Biochemist: The target is a WYL domain-containing protein from Pseudomonadota: MNEMSSPVETARSGPPPSPATIFEAIVKQQAVAASYNRGEVTLAPHVIYTRHDEIYVDAITLDRDGRPPKEEKLGAFKLSGLAGLRITPRRFTPSALFDPKDKRYEGTLLMAVEQG

The starting antibody Fv, numbered sequentially along each chain, is: VH: EVQLVESGGGLVQPGGSLRLSCAASGFTLSGVLMNWVRQAPGKGLEWVGEIFSYKRVVTTHYAESVKGRFTISRDDSKNSLYLQMNSLKTEDTAVYYCARQIFGKDSKGTFLNYLDPWGQGTTVTVSS VL: DIVMTQTPLSLSVTPGQPASISCKSSQSLVRSEEYTKLNWVLQKPGQSPQRLIYEVSNRFSGVPDRFSGSGSGTDFTLKISRVEAEDVGVYYCMQSYEGITFGQGTKLEIK

Here is the predicted structure of the unmutated complex.
């Protein structure tokens, strides 16, 4: 799994990101936008789960700082580091890189995209 | 049957403290987003705060009017959540409800995001 | 914060007559063309709030078909085609677009 680096301390004030936003995005299959490690990301969230007493979101990065990535990767993002987290109008379809039966989600899975 | 029962309301003086309880039955609080909502006498509904919990992970968010004075917590062994209210003001006088937030899709694929069930409420009166 | 404004705040209706309640949001509640984050909640006298309508126009199970919701963007309406005695109470619109906020409520009474 590709874990993104820990968030750097941000100067922005505001409430912490809510898991409600990710629950909604997963159900609707809509991308979210946030600041993460001082960069702007657009993410396709595939699963929300717990790890080491933190909430994580495994997501495909669709855009970083206005540029699409050259290679599709499923990365791990700490929910607490997704500053300004919001849902965008951009829809996505689940990626083949996401395996809901991966052992990391066993007993820790909160919600995952439906793969139809 | 899914039910929520609040308790712990009462009369308290300004500056005092009170702890409300919300006991859930028919579902497990773990993995569920729960809310406190209050209603002052003769007034409408006002959101107070939310708690999400799963195993040892807990997240909370609060309305600005109560931030720093109110704390939401849970006890998994009792399938209950709590609202600790400190530094109470007369404007905190209200009936307090807990409510479960539902996320999902209906049979037609329509997105669901609503509060159900609501508890019966517990009354907090803050006066001299 | 998204402000929800209801009109009227009080409505007195003769049984069998229609009722109409308006709800306006300070910003669009449309998240996508398929999803609008507007619900209606009813609080009958002496009772806790209960669900009524989700996603603008969808009645919850057990809600009579005389209740209908409509609207888009920032303007929403709840209608009762023929008011019955059991419909008395306070009706709230509720947004879940960003956090949760409620309208001020509309008190429906029988004349």
């Amino acid at each position: 799994m590709n874990e993104m680096s820990s968030p750097v301390e941000t100067a922005r004030s505001g409430p912490p990101p809510s898991p409600a936003t990710i629950f909604e995005a997963i159900v609707k299959q809509q991308a979210v936008a946030a600041s993460y490690n001082r960069g702007e990301v657009t993410l396709a969230p595939h699963v929300i789960y717990t790890r080491h007493d933190e909430i994580y979101v495994d997501a495909i990065t669709l855009d970083r700082d206005g540029r699409p990535p050259k290679e599709e990767k499923l990365g791990a993002f700490k929910l607490s580091g997704l500053a300004g987290l919001r849902i965008t109008p951009r829809r996505f379809t689940p990626s083949a890189l996401f395996d809901p039966k991966d052992k990391r989600y066993e007993g820790t899975l909160l919600m995952a995209v439906e793969q139809g | 049957e899914v039910q929520l029962v609040e308790s712990g309301g009462g009369l308290v003086q300004p500056g005092g403290s009170l702890r409300l309880s919300c006991a859930a039955s028919g579902f497990t609080l773990s993995g569920v987003l729960m809310n406190w909502v209050r209603q002052a006498p003769g007034k409408g509904l006002e959101w107070v705060g939310e708690i999400f919990s799963y195993k040892r992970v807990v997240t909370t968010h609060y309305a600005e009017s109560v931030k720093g004075r109110f704390t939401i917590s849970r006890d998994d062994s009792k399938n209950s959540l709590y609202l600790q209210m400190n530094s109470l003001k007369t404007e905190d006088t209200a009936v307090y409800y807990c409510a479960r937030q539902i996320f999902g899709k209906d049979s037609k694929g329509t997105f669901l995001n609503y509060l159900d069930p609501w508890g019966q409420g517990t009354t907090v009166t803050v006066s001299s | 914060d998204i402000v929800m404004t209801q009109t009227p705040l009080s409505l007195s209706v003769t049984p069998g007559q229609p009722a109409s309640i308006s709800c306006k949001s300070s910003q669009s509640l449309v998240r996508s063309e398929e999803y609008t984050k507007l619900n209606w909640v009813l609080q009958k006298p002496g009772q806790s709030p209960q669900r009524l309508i989700y996603e603008v126009s969808n009645r919850f199970s057990g809600v009579p078909d005389r209740f209908s919701g409509s609207g888009s963007g920032t303007d929403f309406t709840l209608k009762i085609s023929r008011v019955e005695a059991e419909d008395v109470g306070v009706y709230y619109c509720m947004q879940s677009y960003e956090g949760i906020t409620f309208g001020q409520g509309t008190k429906l009474e029988i004349k």

Structural biologist: All structures and binding outcomes here are computed predictions, not measurements.

Biochemist: How does heavy-chain L33F+F111K with light-chain K37R compare with the start?

Structural biologist: It is predicted to bind worse, with no reliable pose. Originally, heavy-chain L33 rests on target A20, heavy-chain F111 covers target E24, V27 and K28, and light-chain K37 pairs with target E24. Trading the aromatic ring for a positive charge near target K28 may hurt, though no substitution is isolated.

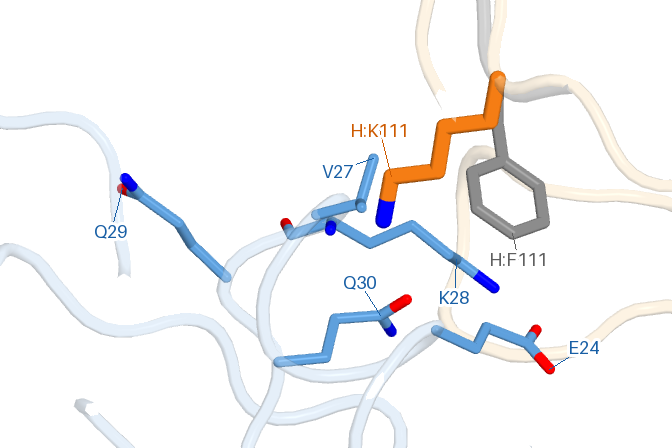
Heavy-chain F111K overlaid on the earlier pose near target E24, V27 and K28, with the old side chain gray, the new orange and target residues blue. Each close-up shows one of several predicted models, with close polar atoms joined by dashes; the description keeps to bonds found in a majority of the models.

Biochemist: What does heavy-chain E50R+K55F+T59L+N113S do to the interaction?

Structural biologist: It loosens the predicted interaction and leaves the pose uncertain. Heavy-chain E50 and K55 originally hydrogen-bond to target S18 and the G107 backbone, respectively. Arginine cannot replace glutamate as an acceptor, nor phenylalanine replace lysine as a donor, which may explain the loss.

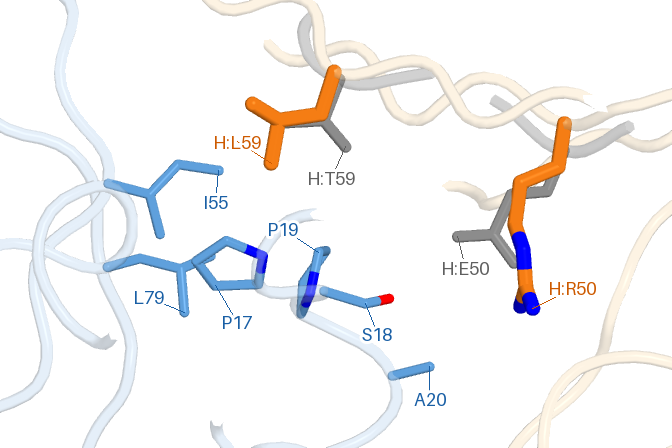
Heavy-chain T59L+E50R near target S18, P19 and I55.

Biochemist: Suppose we introduce heavy-chain R56N+T59V+G104R with light-chain S32G?

Structural biologist: Predicted binding improves, making this the best design so far. Heavy-chain N56 replaces a salt bridge to target D53 with a hydrogen bond. Heavy-chain V59 settles against target P19 and I55, which threonine only grazes; swapping a hydroxyl for a methyl plausibly suits that nonpolar patch. The other two positions make little contact, but all four substitutions carry forward.

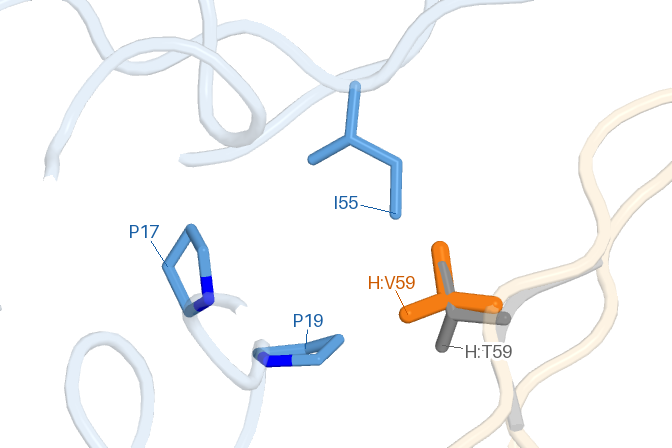
Heavy-chain T59V near target P17, P19 and I55.

Biochemist: Where does heavy-chain F111N with light-chain E34F+Y35W land against that design?

Structural biologist: On par in the predictions, so it is not kept. Heavy-chain N111 retains only target K28 of the ring's three partners, light-chain F34 has no stable contact, and light-chain W35 merely brushes the surface. The thinner contacts don't explain why the mutant holds up.

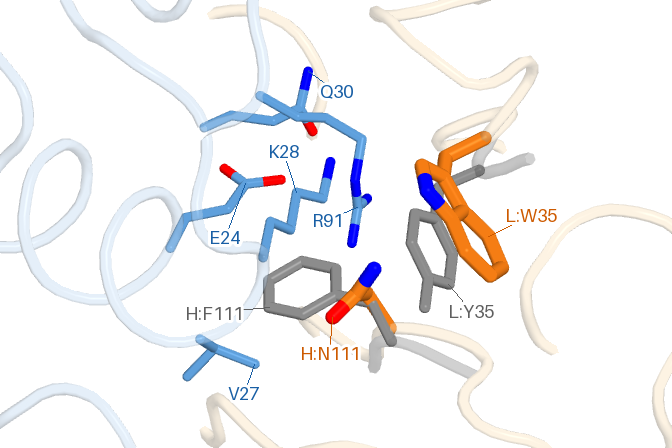
Light-chain Y35W and heavy-chain F111N near target E24, V27 and K28.

Biochemist: Is heavy-chain V59T+R104P+T110K with light-chain Y35F stronger, weaker or unchanged?

Structural biologist: Much weaker, as modelled, with no dependable pose. It gives up the valine lying against target P19 and I55, and proline may distort the heavy-chain CDR-H3 loop.

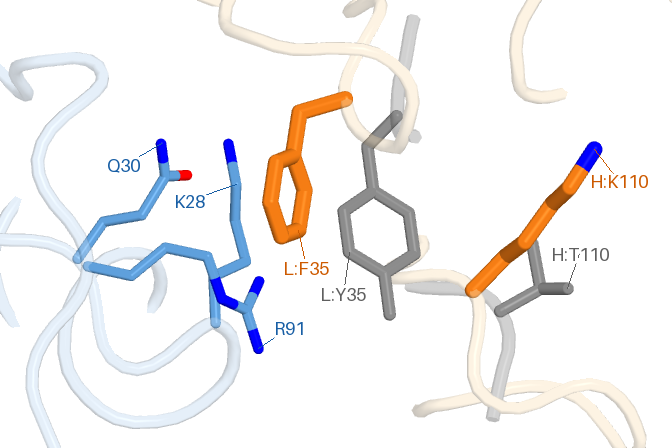
Light-chain Y35F and heavy-chain T110K near target K28, Q30 and R91.

Biochemist: How does light-chain Y35W alone compare?

Structural biologist: It is predicted to bind comparably, so tyrosine stays. Either ring lies against target K28, suggesting that the larger one adds nothing useful.

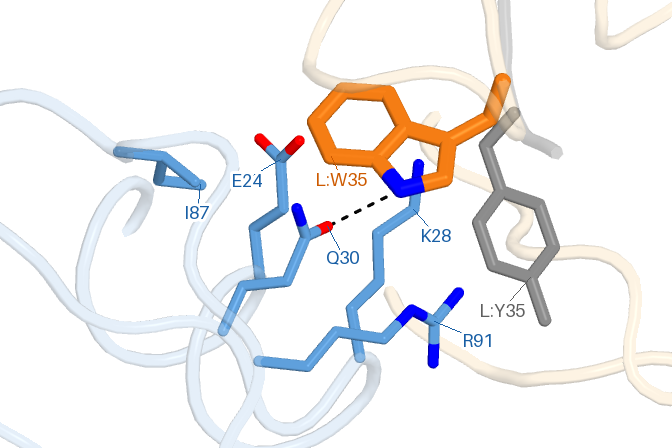
Light-chain Y35W near target E24, K28 and Q30.

Biochemist: What does heavy-chain K55L+N56S with light-chain R31G do?

Structural biologist: Nothing notable; the modelled interaction holds, and the mutant is set aside. Heavy-chain L55 exchanges a hydrogen bond to the target G107 backbone for contact with T108, while heavy-chain S56 still hydrogen-bonds to target D53. Light-chain R31 only skims target I87 in this design, so glycine probably forfeits little.

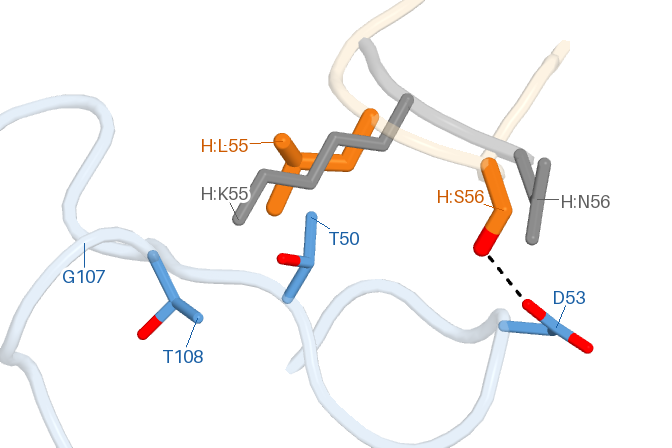
Heavy-chain K55L+N56S near target D53, G107 and T108.

Biochemist: What would happen with heavy-chain L33Y+N56A+V57R and light-chain Y35R?

Structural biologist: Binding is expected to weaken sharply, and the pose is unresolved. Heavy-chain V57 normally nestles among target T50, D53, E54 and I55, where arginine may be too long. Alanine cannot keep the hydrogen bond to target D53, and light-chain R35 could repel target K28.

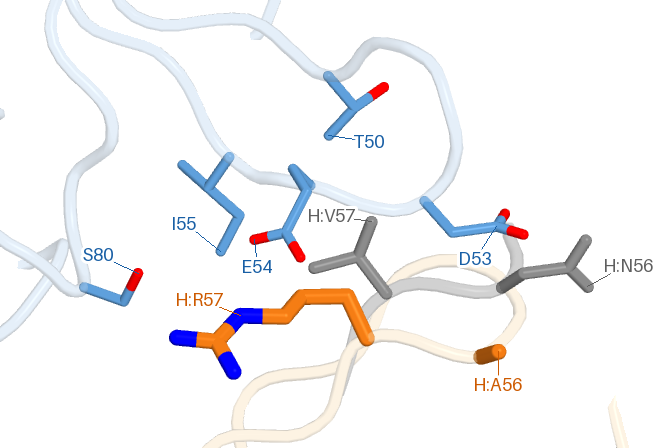
Heavy-chain V57R+N56A near target T50, D53, E54 and I55.

Biochemist: Where does heavy-chain N56D+R104Q+N113D with light-chain K37L land?

Structural biologist: Far below the best design so far in predicted binding. Without a trustworthy pose, I can only suspect repulsion: heavy-chain D56 would face target D53, and heavy-chain D113 would sit near target E24, which also loses its salt bridge to light-chain K37.

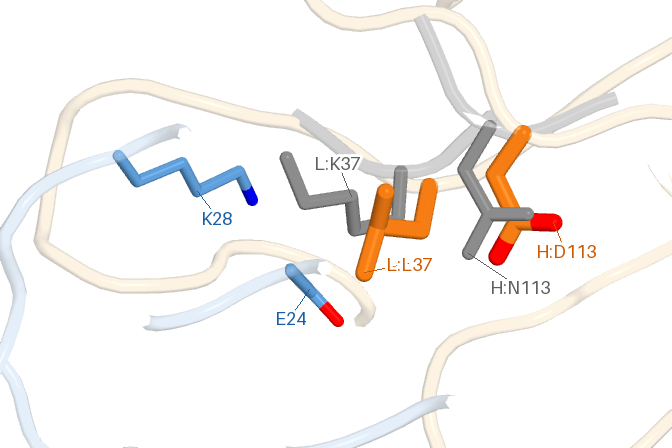
Light-chain K37L and heavy-chain N113D near target E24 and K28.

Biochemist: How would you classify heavy-chain K55L+V57H+F103E with light-chain K37H?

Structural biologist: As a far weaker predicted binder, with no settled placement. Heavy-chain F103 ordinarily lies on target A20, F23 and E24, so glutamate would bring negative charge to a largely nonpolar patch beside an acid. Histidine may also fit poorly where heavy-chain V57 sits.

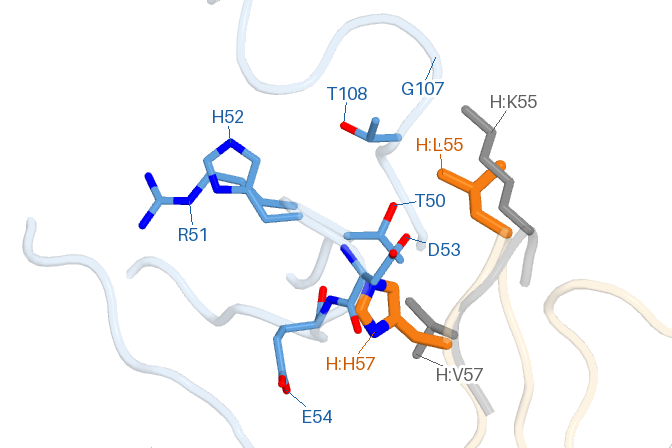
Heavy-chain V57H+K55L overlaid on the earlier pose near target T50, D53 and T108.

Biochemist: How does heavy-chain K55E+V57R+F103N+R104I compare?

Structural biologist: Its computed binding is much worse, and its contacts are uncertain. Heavy-chain V57 and F103 again give way to polar residues, consistent with their nonpolar packing mattering. Glutamate also cannot donate lysine's hydrogen bond to the target G107 backbone.

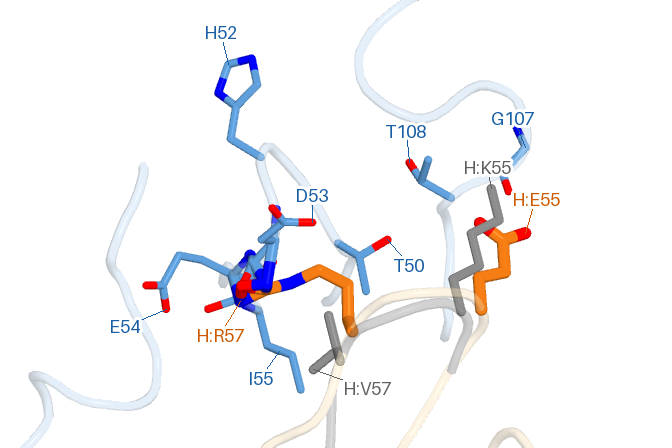
Heavy-chain V57R+K55E near target D53, I55 and G107.

Biochemist: What does heavy-chain Y54A+L112M with light-chain K37L do to the interaction?

Structural biologist: It tightens the predicted interaction, and all three substitutions join the best design so far. The contacts don't explain why. Heavy-chain A54 loses tyrosine's close fit against target T50, T108 and L110 and its hydrogen bond to the G107 backbone. Heavy-chain M112 makes no lasting contact, and light-chain L37 surrenders a salt bridge to target E24, though light-chain R31 pairs with that acid here.

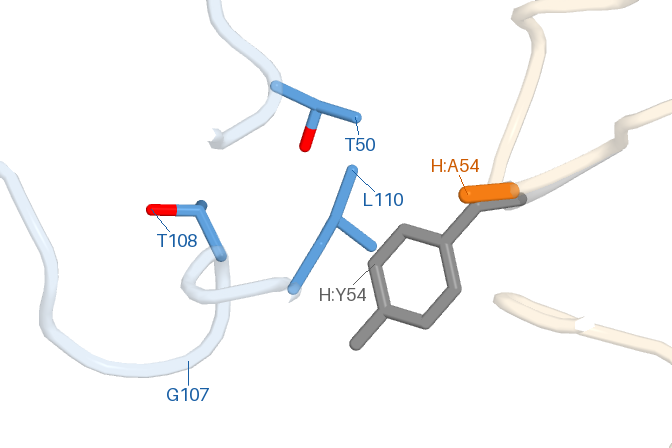
Heavy-chain Y54A near target T50, G107, T108 and L110.

Biochemist: Suppose we add heavy-chain N56D+R104E+F111Y and light-chain R31Y?

Structural biologist: Predicted binding drops steeply, with no clear pose. Aspartate again confronts target D53, and tyrosine cannot maintain the salt bridge from light-chain R31 to target E24. Either could contribute.

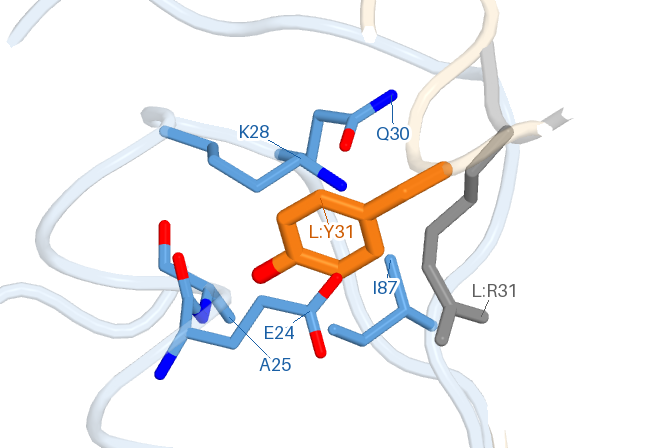
Light-chain R31Y overlaid on the earlier pose near target E24, K28 and I87.

Biochemist: Where does heavy-chain G31W+K105W+F111L land?

Structural biologist: Far below the best design so far, by prediction, and it cannot be placed reliably. Heavy-chain G31 sits just within reach of target F23 and L110, while heavy-chain K105 and F111 share target V27. Two tryptophans may crowd these sites.

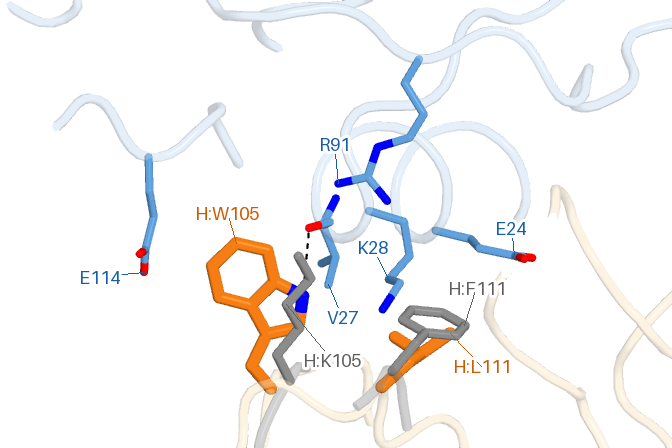
Heavy-chain F111L+K105W near target E24, V27, K28 and R91.

Biochemist: Stronger, weaker or unchanged for heavy-chain F52Y+K105F with light-chain R31E?

Structural biologist: Much weaker in the predictions. Heavy-chain Y52 keeps target P19, F23, I55 and L110, and heavy-chain F105 contacts target V27 and K28. Light-chain E31 gains a hydrogen bond to the target T88 backbone but loses the salt bridge to E24. That charge reversal may be costly, as may putting tyrosine's hydroxyl in a hydrophobic patch.

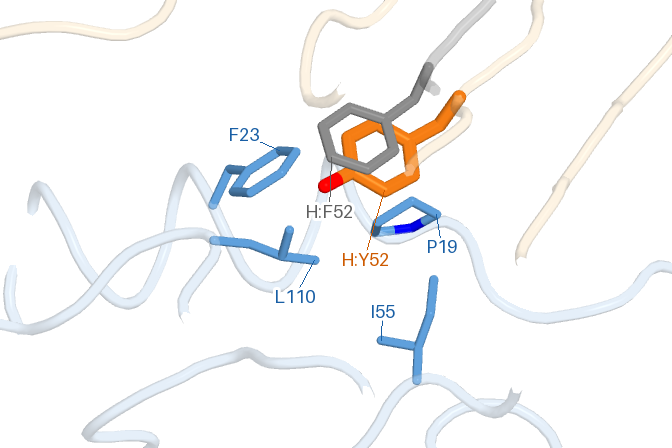
Heavy-chain F52Y near target P19, F23, I55 and L110.

Biochemist: How does light-chain E33Q compare?

Structural biologist: It is predicted to bind far better and is kept. Neither side chain contacts the target steadily, so the effect looks indirect. Light-chain Y35 gains a hydrogen bond to target E24 and packing against E24 and Q30. Like-charge encounters also disappear between heavy-chain K105 and target R91, and between light-chain R31 and target K28. Removing the negative charge may let the loop settle differently.

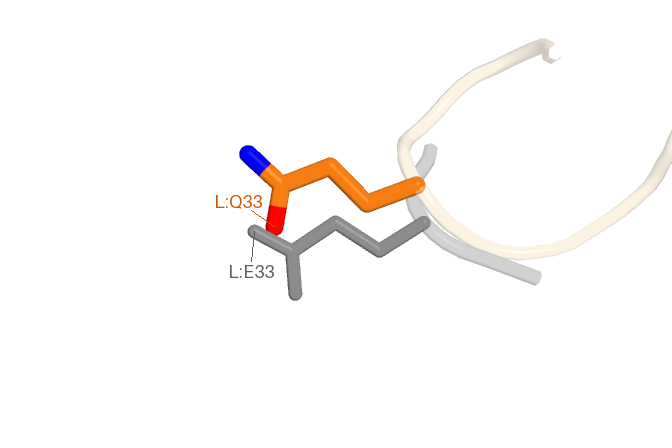
Light-chain E33Q, with no target residue close enough to draw.

Biochemist: What does light-chain R31G do on its own?

Structural biologist: It greatly loosens the modelled interaction. Glycine loses the salt bridge to target E24 and the packing against I87, and light-chain Y35 lets go of target E24 too. The same substitution is tolerated in the earlier combination, perhaps because light-chain K37 is still there to pair with that acid.

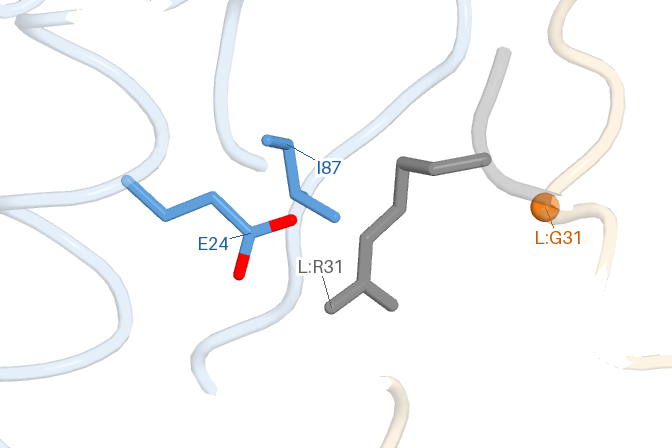
Light-chain R31G near target E24 and I87.

Biochemist: Which design is best overall?

Structural biologist: The one with heavy-chain Y54A+R56N+T59V+G104R+L112M and light-chain S32G+E33Q+K37L. It has a confidently modelled interface and far better predicted binding than the start: VH: EVQLVESGGGLVQPGGSLRLSCAASGFTLSGVLMNWVRQAPGKGLEWVGEIFSAKNVVVTHYAESVKGRFTISRDDSKNSLYLQMNSLKTEDTAVYYCARQIFRKDSKGTFMNYLDPWGQGTTVTVSS VL: DIVMTQTPLSLSVTPGQPASISCKSSQSLVRGQEYTLLNWVLQKPGQSPQRLIYEVSNRFSGVPDRFSGSGSGTDFTLKISRVEAEDVGVYYCMQSYEGITFGQGTKLEIK

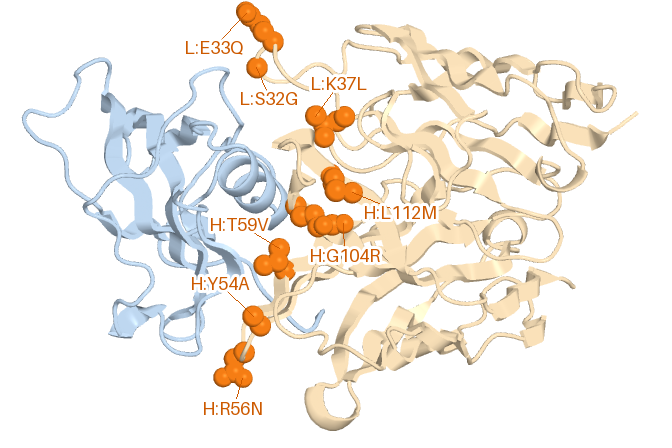
The final complex, with the target pale blue, the binder pale orange and side chains differing from the start as orange spheres.

Biochemist: What does this target want from a binder?

Structural biologist: The predictions favor nonpolar side chains over target P19, A20, F23, I55 and L110, supplied by aromatic heavy-chain F52 and F103 and aliphatic heavy-chain L33, V57 and V59. Heavy-chain F111 covers target V27 and K28, though one mutant tolerates asparagine there.

Around that core, they favor hydrogen bonds from heavy-chain E50 to target S18, heavy-chain H61 to the target P16 backbone, and a neutral donor at heavy-chain 56 to target D53. Light-chain R31 and Y35 engage target E24, light-chain E34 pairs with target K28 and R91, and light-chain 33 does better as glutamine than glutamate.

They argue against leaving target E24 without a positive partner. More tentatively, because those substitutions come in groups, they disfavor an acid facing target D53, large or polar replacements for heavy-chain V57, polar replacements for heavy-chain F103, and aromatic rings at heavy-chain 33.